# Mutating a minibinder against a Desulfatibia tail protein

The target is a tail protein from Candidatus Desulfatibia profunda, or possibly one domain of it: MAADDFTITPTWVDVVDPIFNNVVTLSENYKKDFQNISDIPIERFVLRFIGLSDADAETVYEHYKSRYAGYDDFAWKTAAIPTYINGFCDLGGADLAGRWIDGSLKITHGAYHVDMELTFEKTI

The starting design is a 65-residue minibinder: QSLREVFEEVYYEALELAESEDETSTIVKLLQKYGPNAKSLEEVLEGAKKAIEAFKKAKAEAAAQ

Predicted starting complex, target first:
């Protein structure tokens, strides 16, 4: 049973520039030497929720709390992943396993809505 | 400047049209109708435009009754 699945579809998802573990060193001649240590980048997605009801905003907030922010992983369910990023990131229509990023939660209240933002990091 | 920034400006302009939680829920549901099935950012933006037009029409018809 996957009670901690994330099922709220974001309004917009930004794919963050992937993070490669590259090392830059200076040689004895003061020339820069570049090394790539990992072939698999760290992939992050910024999920933006614009115009949430109080109930939906509470659901997102409680999910973030239930994970202890970035501590516990969860599945971002396929039904809640905007279709347009599947082709961009070759997601294959599968759920994404990952974690929130600590401190990434932003909440802004409008007159009749709540806007939220969270960053999701995919598990390799 | 970017397509994403233009889209967000249109989205927030649409939310300013709503004058209640019910109207906000309505326009958000309309905006979400076009988003999850879009295959490109341009389709998302075009869908948002359609949702705004539908919302304005429905609001005008309600006021006429």
């Amino acid at each position: 049973m996957a009670a901690d699945d994330f099922t709220i579809t974001p309004t917009w998802v930004d794919v963050v520039d992937p993070i490669f573990n590259n090392v830059v060193t200076l040689s004895e001649n003061y020339k820069k030497d570049f090394q790539n240590i990992s072939d698999i980048p760290i992939e992050r997605f910024v999920l933006r929720f614009i115009g949430l009801s109080d109930a939906d905003a509470e659901t997102v907030y409680e999910h973030y709390k239930s994970r202890y922010a970035g501590y516990d992983d969860f599945a971002w369910k396929t039904a809640a992943i905007p279709t347009y990023i599947n082709g961009f990131c070759d997601l294959g229509g599968a759920d994404l396993a990952g974690r929130w990023i600590d401190g990434s939660l932003k909440i802004t209240h409008g007159a009749y809505h709540v806007d939220m933002e969270l960053t999701f990091e995919k598990t390799i | 400047q970017s397509l994403r920034e233009v889209f967000e400006e249109v989205y927030y302009e649409a939310l300013e049209l709503a004058e209640s939680e019910d109207e906000t829920s309505t326009i958000v549901k309309l905006l979400q109708k076009y988003g999850p099935n879009a295959k490109s950012l341009e389709e998302v933006l075009e869908g948002a435009k359609k949702a705004i037009e539908a919302f304005k029409k429905a609001k005008a018809e309600a006021a006429a009754q």

The site spans the target's strand residues T11, W12, D14, R48 and D115, and its loop residues I50, G51, Y112 and H113. The binder lays its first helix across this surface, with the following loop and second helix near the target's Y112 and G51.

Every structure and outcome here is a prediction, with no measured affinity behind it.

## V6Q, L31S and Q32R

Q: The binder's V6, L31 and Q32 make no lasting contact with the target. What happens when all three are replaced?

A: The change is predicted to be harmless, with no clear gain, so the starting design stays. The new side chains also keep clear of the target, which probably explains the indifference.

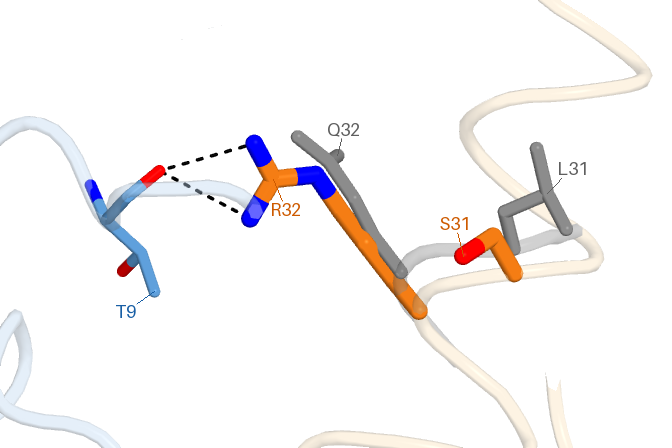
Q32R and L31S near the target's T9, with old side chains in gray, new ones in orange and target residues in blue. Dashes in these pictures mark polar contacts in a single prediction; the text follows the consensus of the predictions, so the two can differ.

## Q32R, L41K and L45V

Q: Like Q32, the leucines at 41 and 45 in the binder's third helix have no regular target partner. How does this mutant fare?

A: It is computed to be favorable and becomes the best design so far. K41 lies against the target's W12 and Y84, hydrogen-bonds to the V13 backbone and forms a salt bridge with D14. V45 also meets the target's W12, R32 grazes its L52 and D56, and the binder's R4 gains a salt bridge to its E117.

Lysine seems well suited here, offering a greasy stem to the rings and a charged tip to the aspartate. Still, the credit cannot be separated from that of the other mutations.

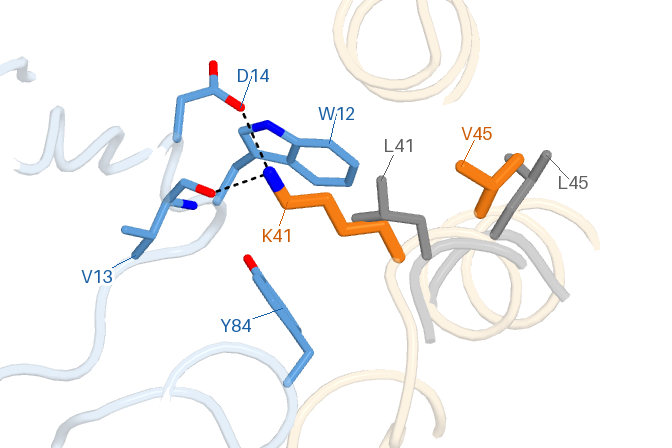
L41K and L45V with the target's W12, V13, D14 and Y84.

## Y11N, T24I and K41R

Q: The binder's Y11 covers the target's T11 and I50, T24 leans on its Y112, and K41 joins its W12, V13, D14 and Y84. Can they be exchanged?

A: The exchange is predicted to be harmful. The mutant cannot be placed reliably on the target, so its contacts are unknown. Trading a broad ring for a small polar asparagine is one plausible cost.

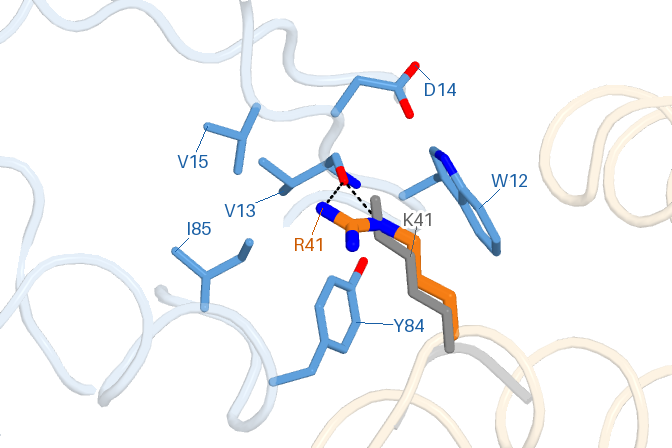
K41R with the target's W12 to V15, Y84 and I85.

## T24W, K39L and S40W

Q: T24 rests on the target's Y112, while the binder's loop residues K39 and S40 brush Y84, with K39 also near T83. What do larger or greasier side chains do?

A: They are computed to be unfavorable, and the binding position becomes uncertain. The tryptophans may be too bulky for these spots.

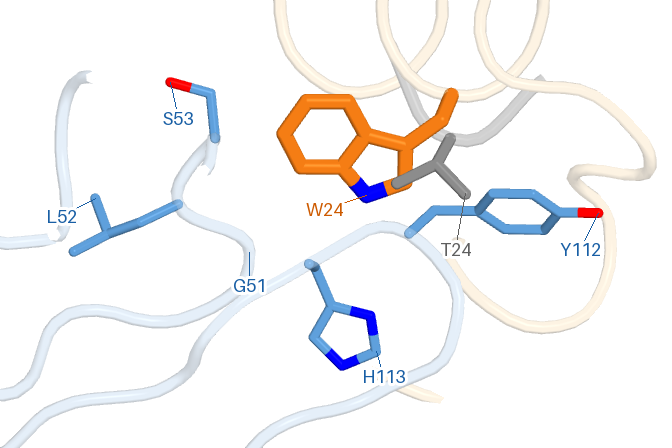
T24W with the target's G51, L52, S53, Y112 and H113.

## L3F, R4K and V45R

Q: L3, R4 and V45 all touch the target's W12, and R4 also lies along its R48 and pairs with D14 and E117. How does this cluster respond?

A: The prediction is harmful, with no dependable complex to inspect. Lysine keeps the charge at position 4, but a larger ring at 3 and a long charged chain at 45 may crowd the target's tryptophan.

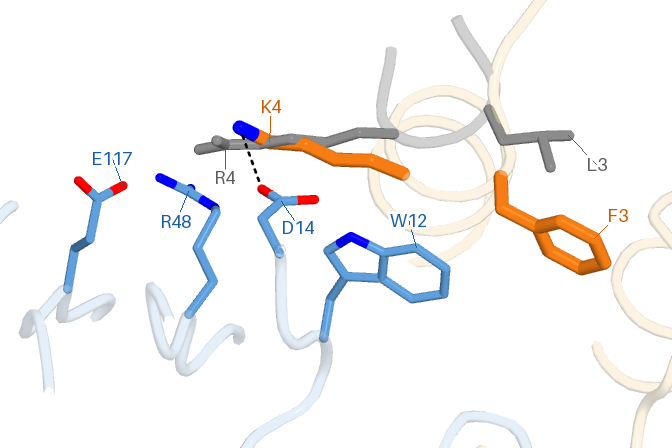
R4K and L3F with the target's W12, D14, R48 and E117.

## A14G, L31S and P36K

Q: The binder's A14 and L31 stay clear of the target, and P36 makes a backbone hydrogen bond to the target's T83. What comes of changing them?

A: This mutant is predicted to be helpful and is carried forward as the best design so far. None of the new residues holds a contact, and the bond from position 36 is gone, so the contacts do not explain the gain. Removing proline might let the loop settle differently.

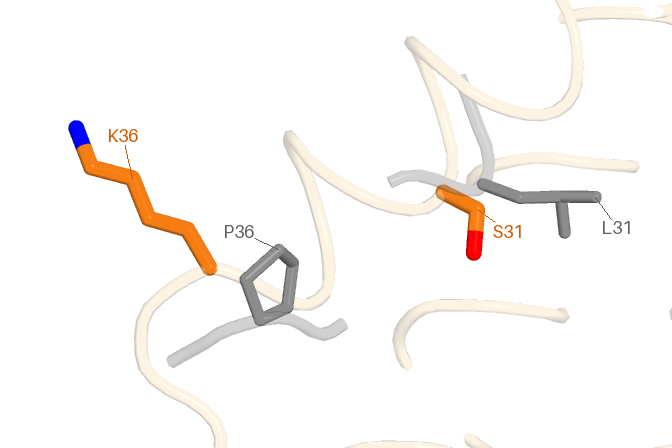
P36K and L31S, with no target residue close enough to show.

## F7Y, E8M, V28I and K41Y

Q: F7 sits on the target's T11 and W12, E8 pairs with its R48 and touches I50, V28 covers its G51, and K41 reaches its D14 past W12 and Y84. What is the effect of these four mutations?

A: They are computed to be strongly unfavorable, leaving no trustworthy binding arrangement. Neither methionine nor tyrosine can form a salt bridge, so lost charge pairing is a likely contributor.

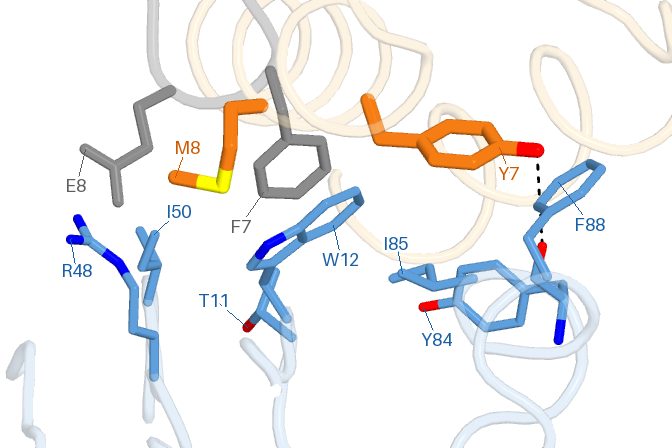
F7Y and E8M with the target's T11, W12, R48, I50, Y84, I85 and F88.

## R4Y, Y11K and E21D

Q: R4 contacts the target's W12 and D14, Y11 covers its T11 and I50, and E21 touches its Y112 close to the like-charged D54. Where does this combination land?

A: It is predicted to be very harmful, and its placement is unresolved. Position 4 can no longer pair with the target's D14, and position 11 again loses its ring. Either could matter.

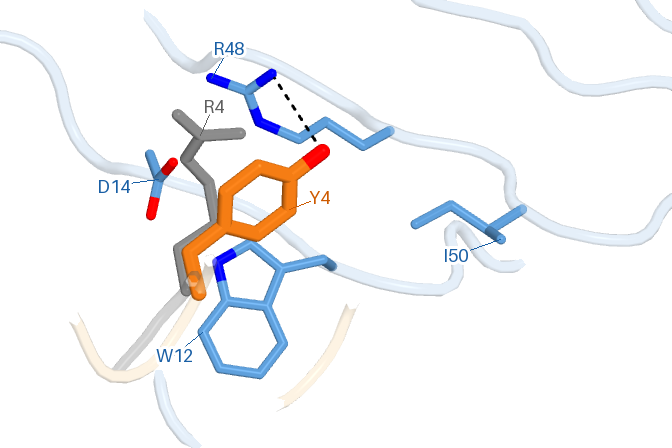
R4Y with the target's W12, D14, R48 and I50.

## R4N, F7K, E8Q and T24A

Q: R4 and E8 form salt bridges with the target's D14 and R48, F7 lies on its T11 and W12, and T24 now only skims its G51, Y112 and H113. What follows from replacing them together?

A: The computed result is highly unfavorable, and no convincing complex emerges. Neutral amides cannot keep the salt bridges, and lysine is probably a poor substitute for phenylalanine against tryptophan.

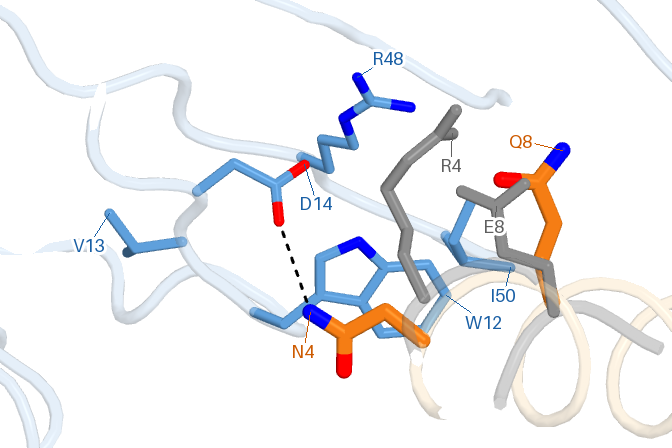
R4N and E8Q with the target's W12, V13, D14, R48 and I50.

## L3V, F7Y and V45P

Q: The binder's L3, F7 and V45 all press against the target's W12. How do three uncharged replacements do?

A: They are predicted to be severely harmful, with the binder's position left in doubt. Proline may disrupt the third helix, and valine has less reach than leucine. F7Y appears in another large loss, though again in company.

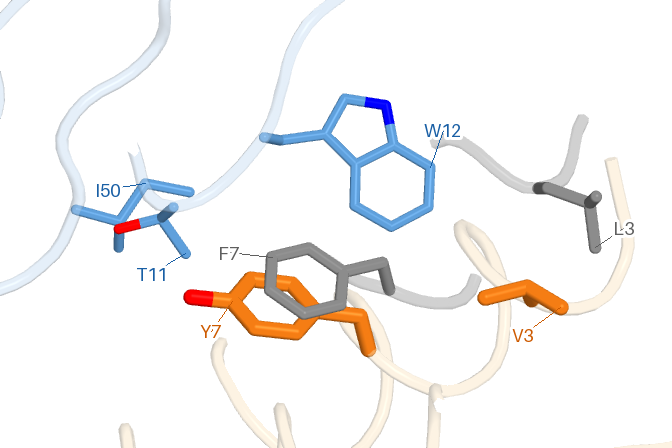
F7Y and L3V with the target's T11, W12 and I50.

## R4E, Y12E and S20D

Q: R4 pairs with the target's D14 but sits near its positive R48. The binder's Y12 touches the target's I50 and hydrogen-bonds to R48 and D115, and S20 grazes its Y112. What do three acidic residues bring?

A: The mutant is computed to be strongly unfavorable. E4 forms a salt bridge with the target's R48, but now faces the like charge of D14 and no longer lies on W12. E12 makes no lasting contact, and D20 still only grazes the target's Y112.

Elsewhere, L3 leaves the target's W12 and E8 leaves its I50, while F7 gains I50 and T24 gains H113. The new charge pair apparently cannot repay what the arginine and tyrosine provided.

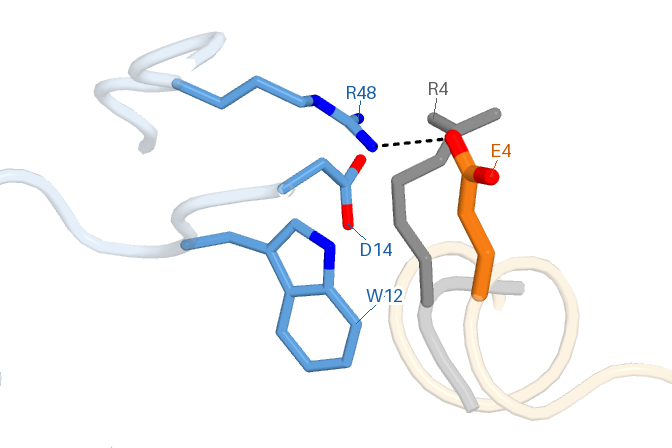
R4E with the target's W12, D14 and R48.

## Y11L, L15K and E21R

Q: The binder's Y11 covers the target's T11 and I50, L15 rests on its H113, and E21 touches its Y112 near D54. How does this trio turn out?

A: A very harmful effect is predicted, with no reliable fit to the target. Arginine could in principle complement the target's D54, but any benefit is hidden. Asparagine, lysine and leucine at position 11 have all appeared in poorer mutants, suggesting that the ring matters.

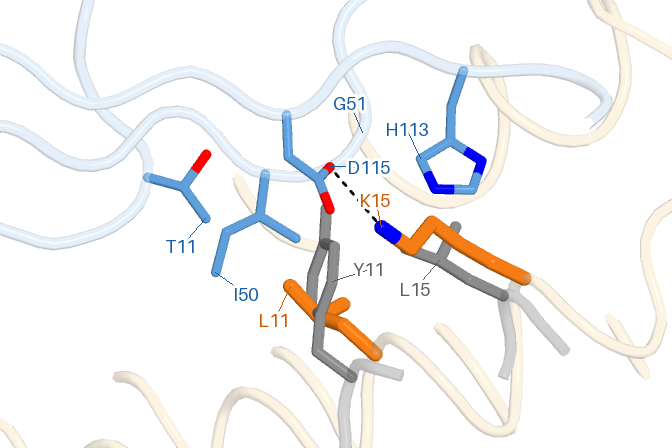
L15K and Y11L with the target's T11, I50, G51, H113 and D115.

## R4Y, E19I and K41R

Q: R4 and K41 both touch the target's W12 and pair with its D14, while E19 bonds to its Y112 through the backbone. What changes with these substitutions?

A: They are computed to be highly unfavorable. Y4 lies against the target's W12, R48 and I50, I19 keeps the backbone bond, and R41 retains the target's W12, V13 and Y84. Yet neither Y4 nor R41 forms a salt bridge with the target's D14.

The binder's E8 also loses the target's R48 and I50, and Y12 loses its bond to R48. Leaving the target's D14 unpaired is a likely cost, and arginine's charge alone does not seem to reproduce lysine's fit.

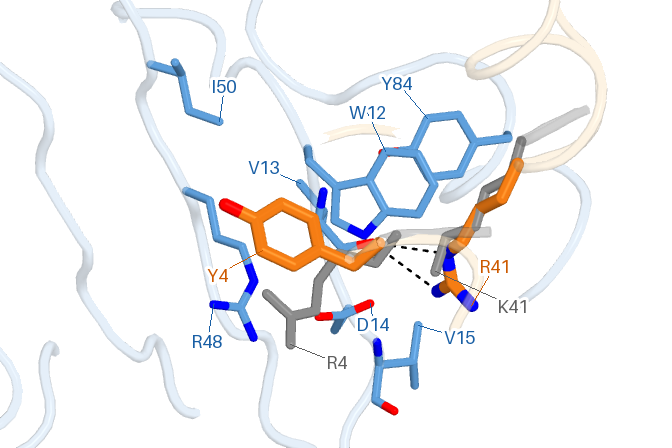
K41R and R4Y with the target's W12 to V15, R48, I50 and Y84.

## E19D, A38S and K41R

Q: E19 has its backbone bond to the target's Y112, A38 brushes its T83 and Y84, and K41 holds its W12, V13, D14 and Y84. What do chemically similar replacements do?

A: Together they are predicted to be very harmful, and where the mutant sits is uncertain. Every mutant carrying K41R has fared worse, though none tests it alone.

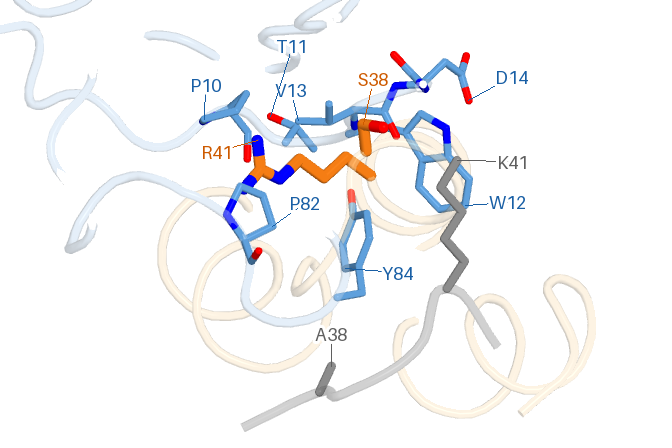
K41R and A38S, laid onto the earlier design's pose, with the target's P10 to V15, P82 and Y84.

## A18T, E19D and E21N

Q: These binder residues surround the target's Y112: A18 grazes it, E19 bonds to it through the backbone, and E21 lies against it near D54. How does this corner take mutation?

A: The outcome is computed to be strongly unfavorable. All three positions keep their contacts with the target's Y112, the charge conflict with its D54 disappears, and T24 gains a hydrogen bond to the Y112 backbone. The binder's Y12 loses its bond to the target's R48, but the contacts hardly explain so large a drop.

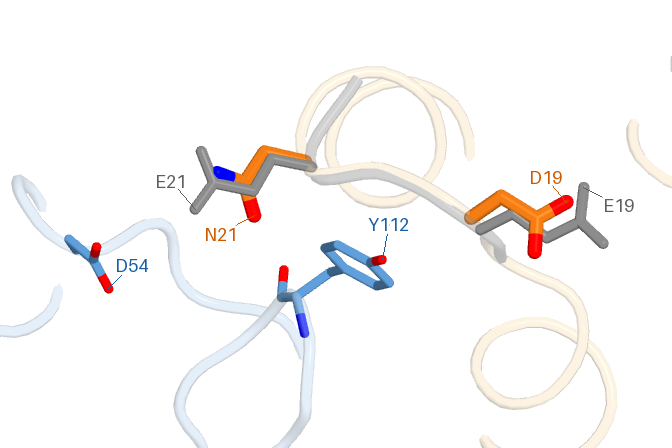
E21N and E19D with the target's D54 and Y112.

## L3I, S20I, A38T and K39I

Q: L3 touches the target's W12, S20 skims its Y112, and A38 and K39 lightly meet its T83 and Y84. What happens with branched side chains at all four?

A: The set is predicted to be severely harmful, yielding no credible placement. Branching next to the backbone restricts its shape, which may strain the binder's loops.

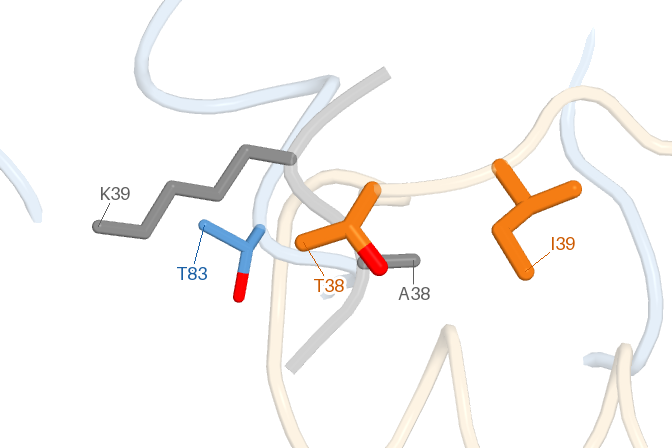
A38T and K39I, laid onto the earlier design's pose, with the target's T83.

## V6Q, K33I, G35Q and G47A

Q: V6, K33, G35 and G47 sit in the binder's helices with no persistent target contact. What does replacing them do?

A: It is computed to be favorable, and this mutant becomes the best design so far. The new residues also stay off the target, and the binder's Y12 loses its bond to the target's R48, so the contacts offer no explanation. Glutamine and alanine favor helices more than glycine does, so a steadier fold is one possibility.

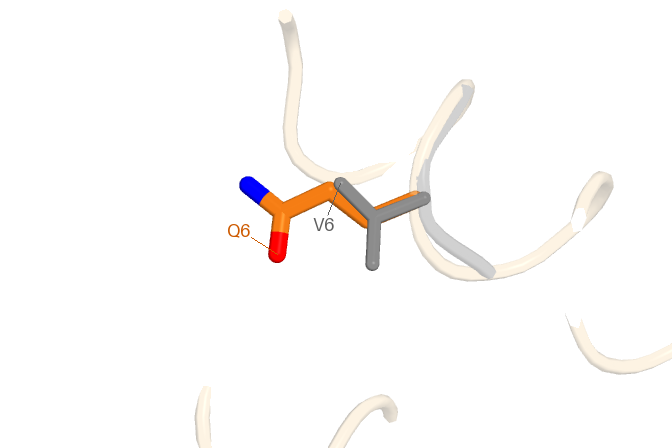
V6Q, with no target residue close enough to show.

## What this target wants

That mutant is the best design overall, with a confidently modelled interface and a large predicted improvement over the start. It carries V6Q, A14G, L31S, Q32R, K33I, G35Q, P36K, L41K, L45V and G47A.

Its sequence is: QSLREQFEEVYYEGLELAESEDETSTIVKLSRIYQKNAKSKEEVVEAAKKAIEAFKKAKAEAAAQ

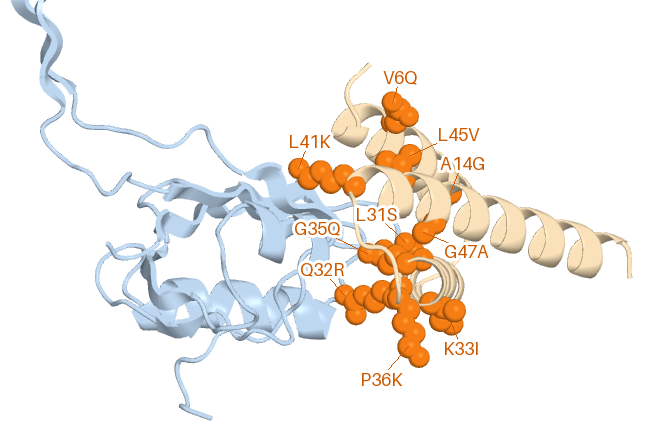
The final complex, with the target in pale blue, the binder in pale orange and side chains that differ from the start as orange spheres.

The predictions favor surrounding the target's W12 with nonpolar surface, supplied by the binder's L3, F7, V44 and V45 and the stems of R4 and K41. Those two positive residues also pair with the target's D14, and lysine looks like the best fit tried at 41, where it also meets the target's Y84 and V13 backbone.

They also favor tyrosines at binder positions 11 and 12, covering the target's I50, with Y12 hydrogen-bonding to its D115. Around the edge, L15 meets the target's H113, V28 its G51, E19 and E21 its Y112, and the A38 backbone its T83.

Since the mutations came in groups, the warnings are inferences. The predictions argue against removing the positive charges beside the target's D14, replacing the first helix's aromatic rings, or putting bulky or branched residues in the binder's loops. Every predicted gain comes from mutating positions that had little or no side-chain contact with the target, while leaving the established core in place.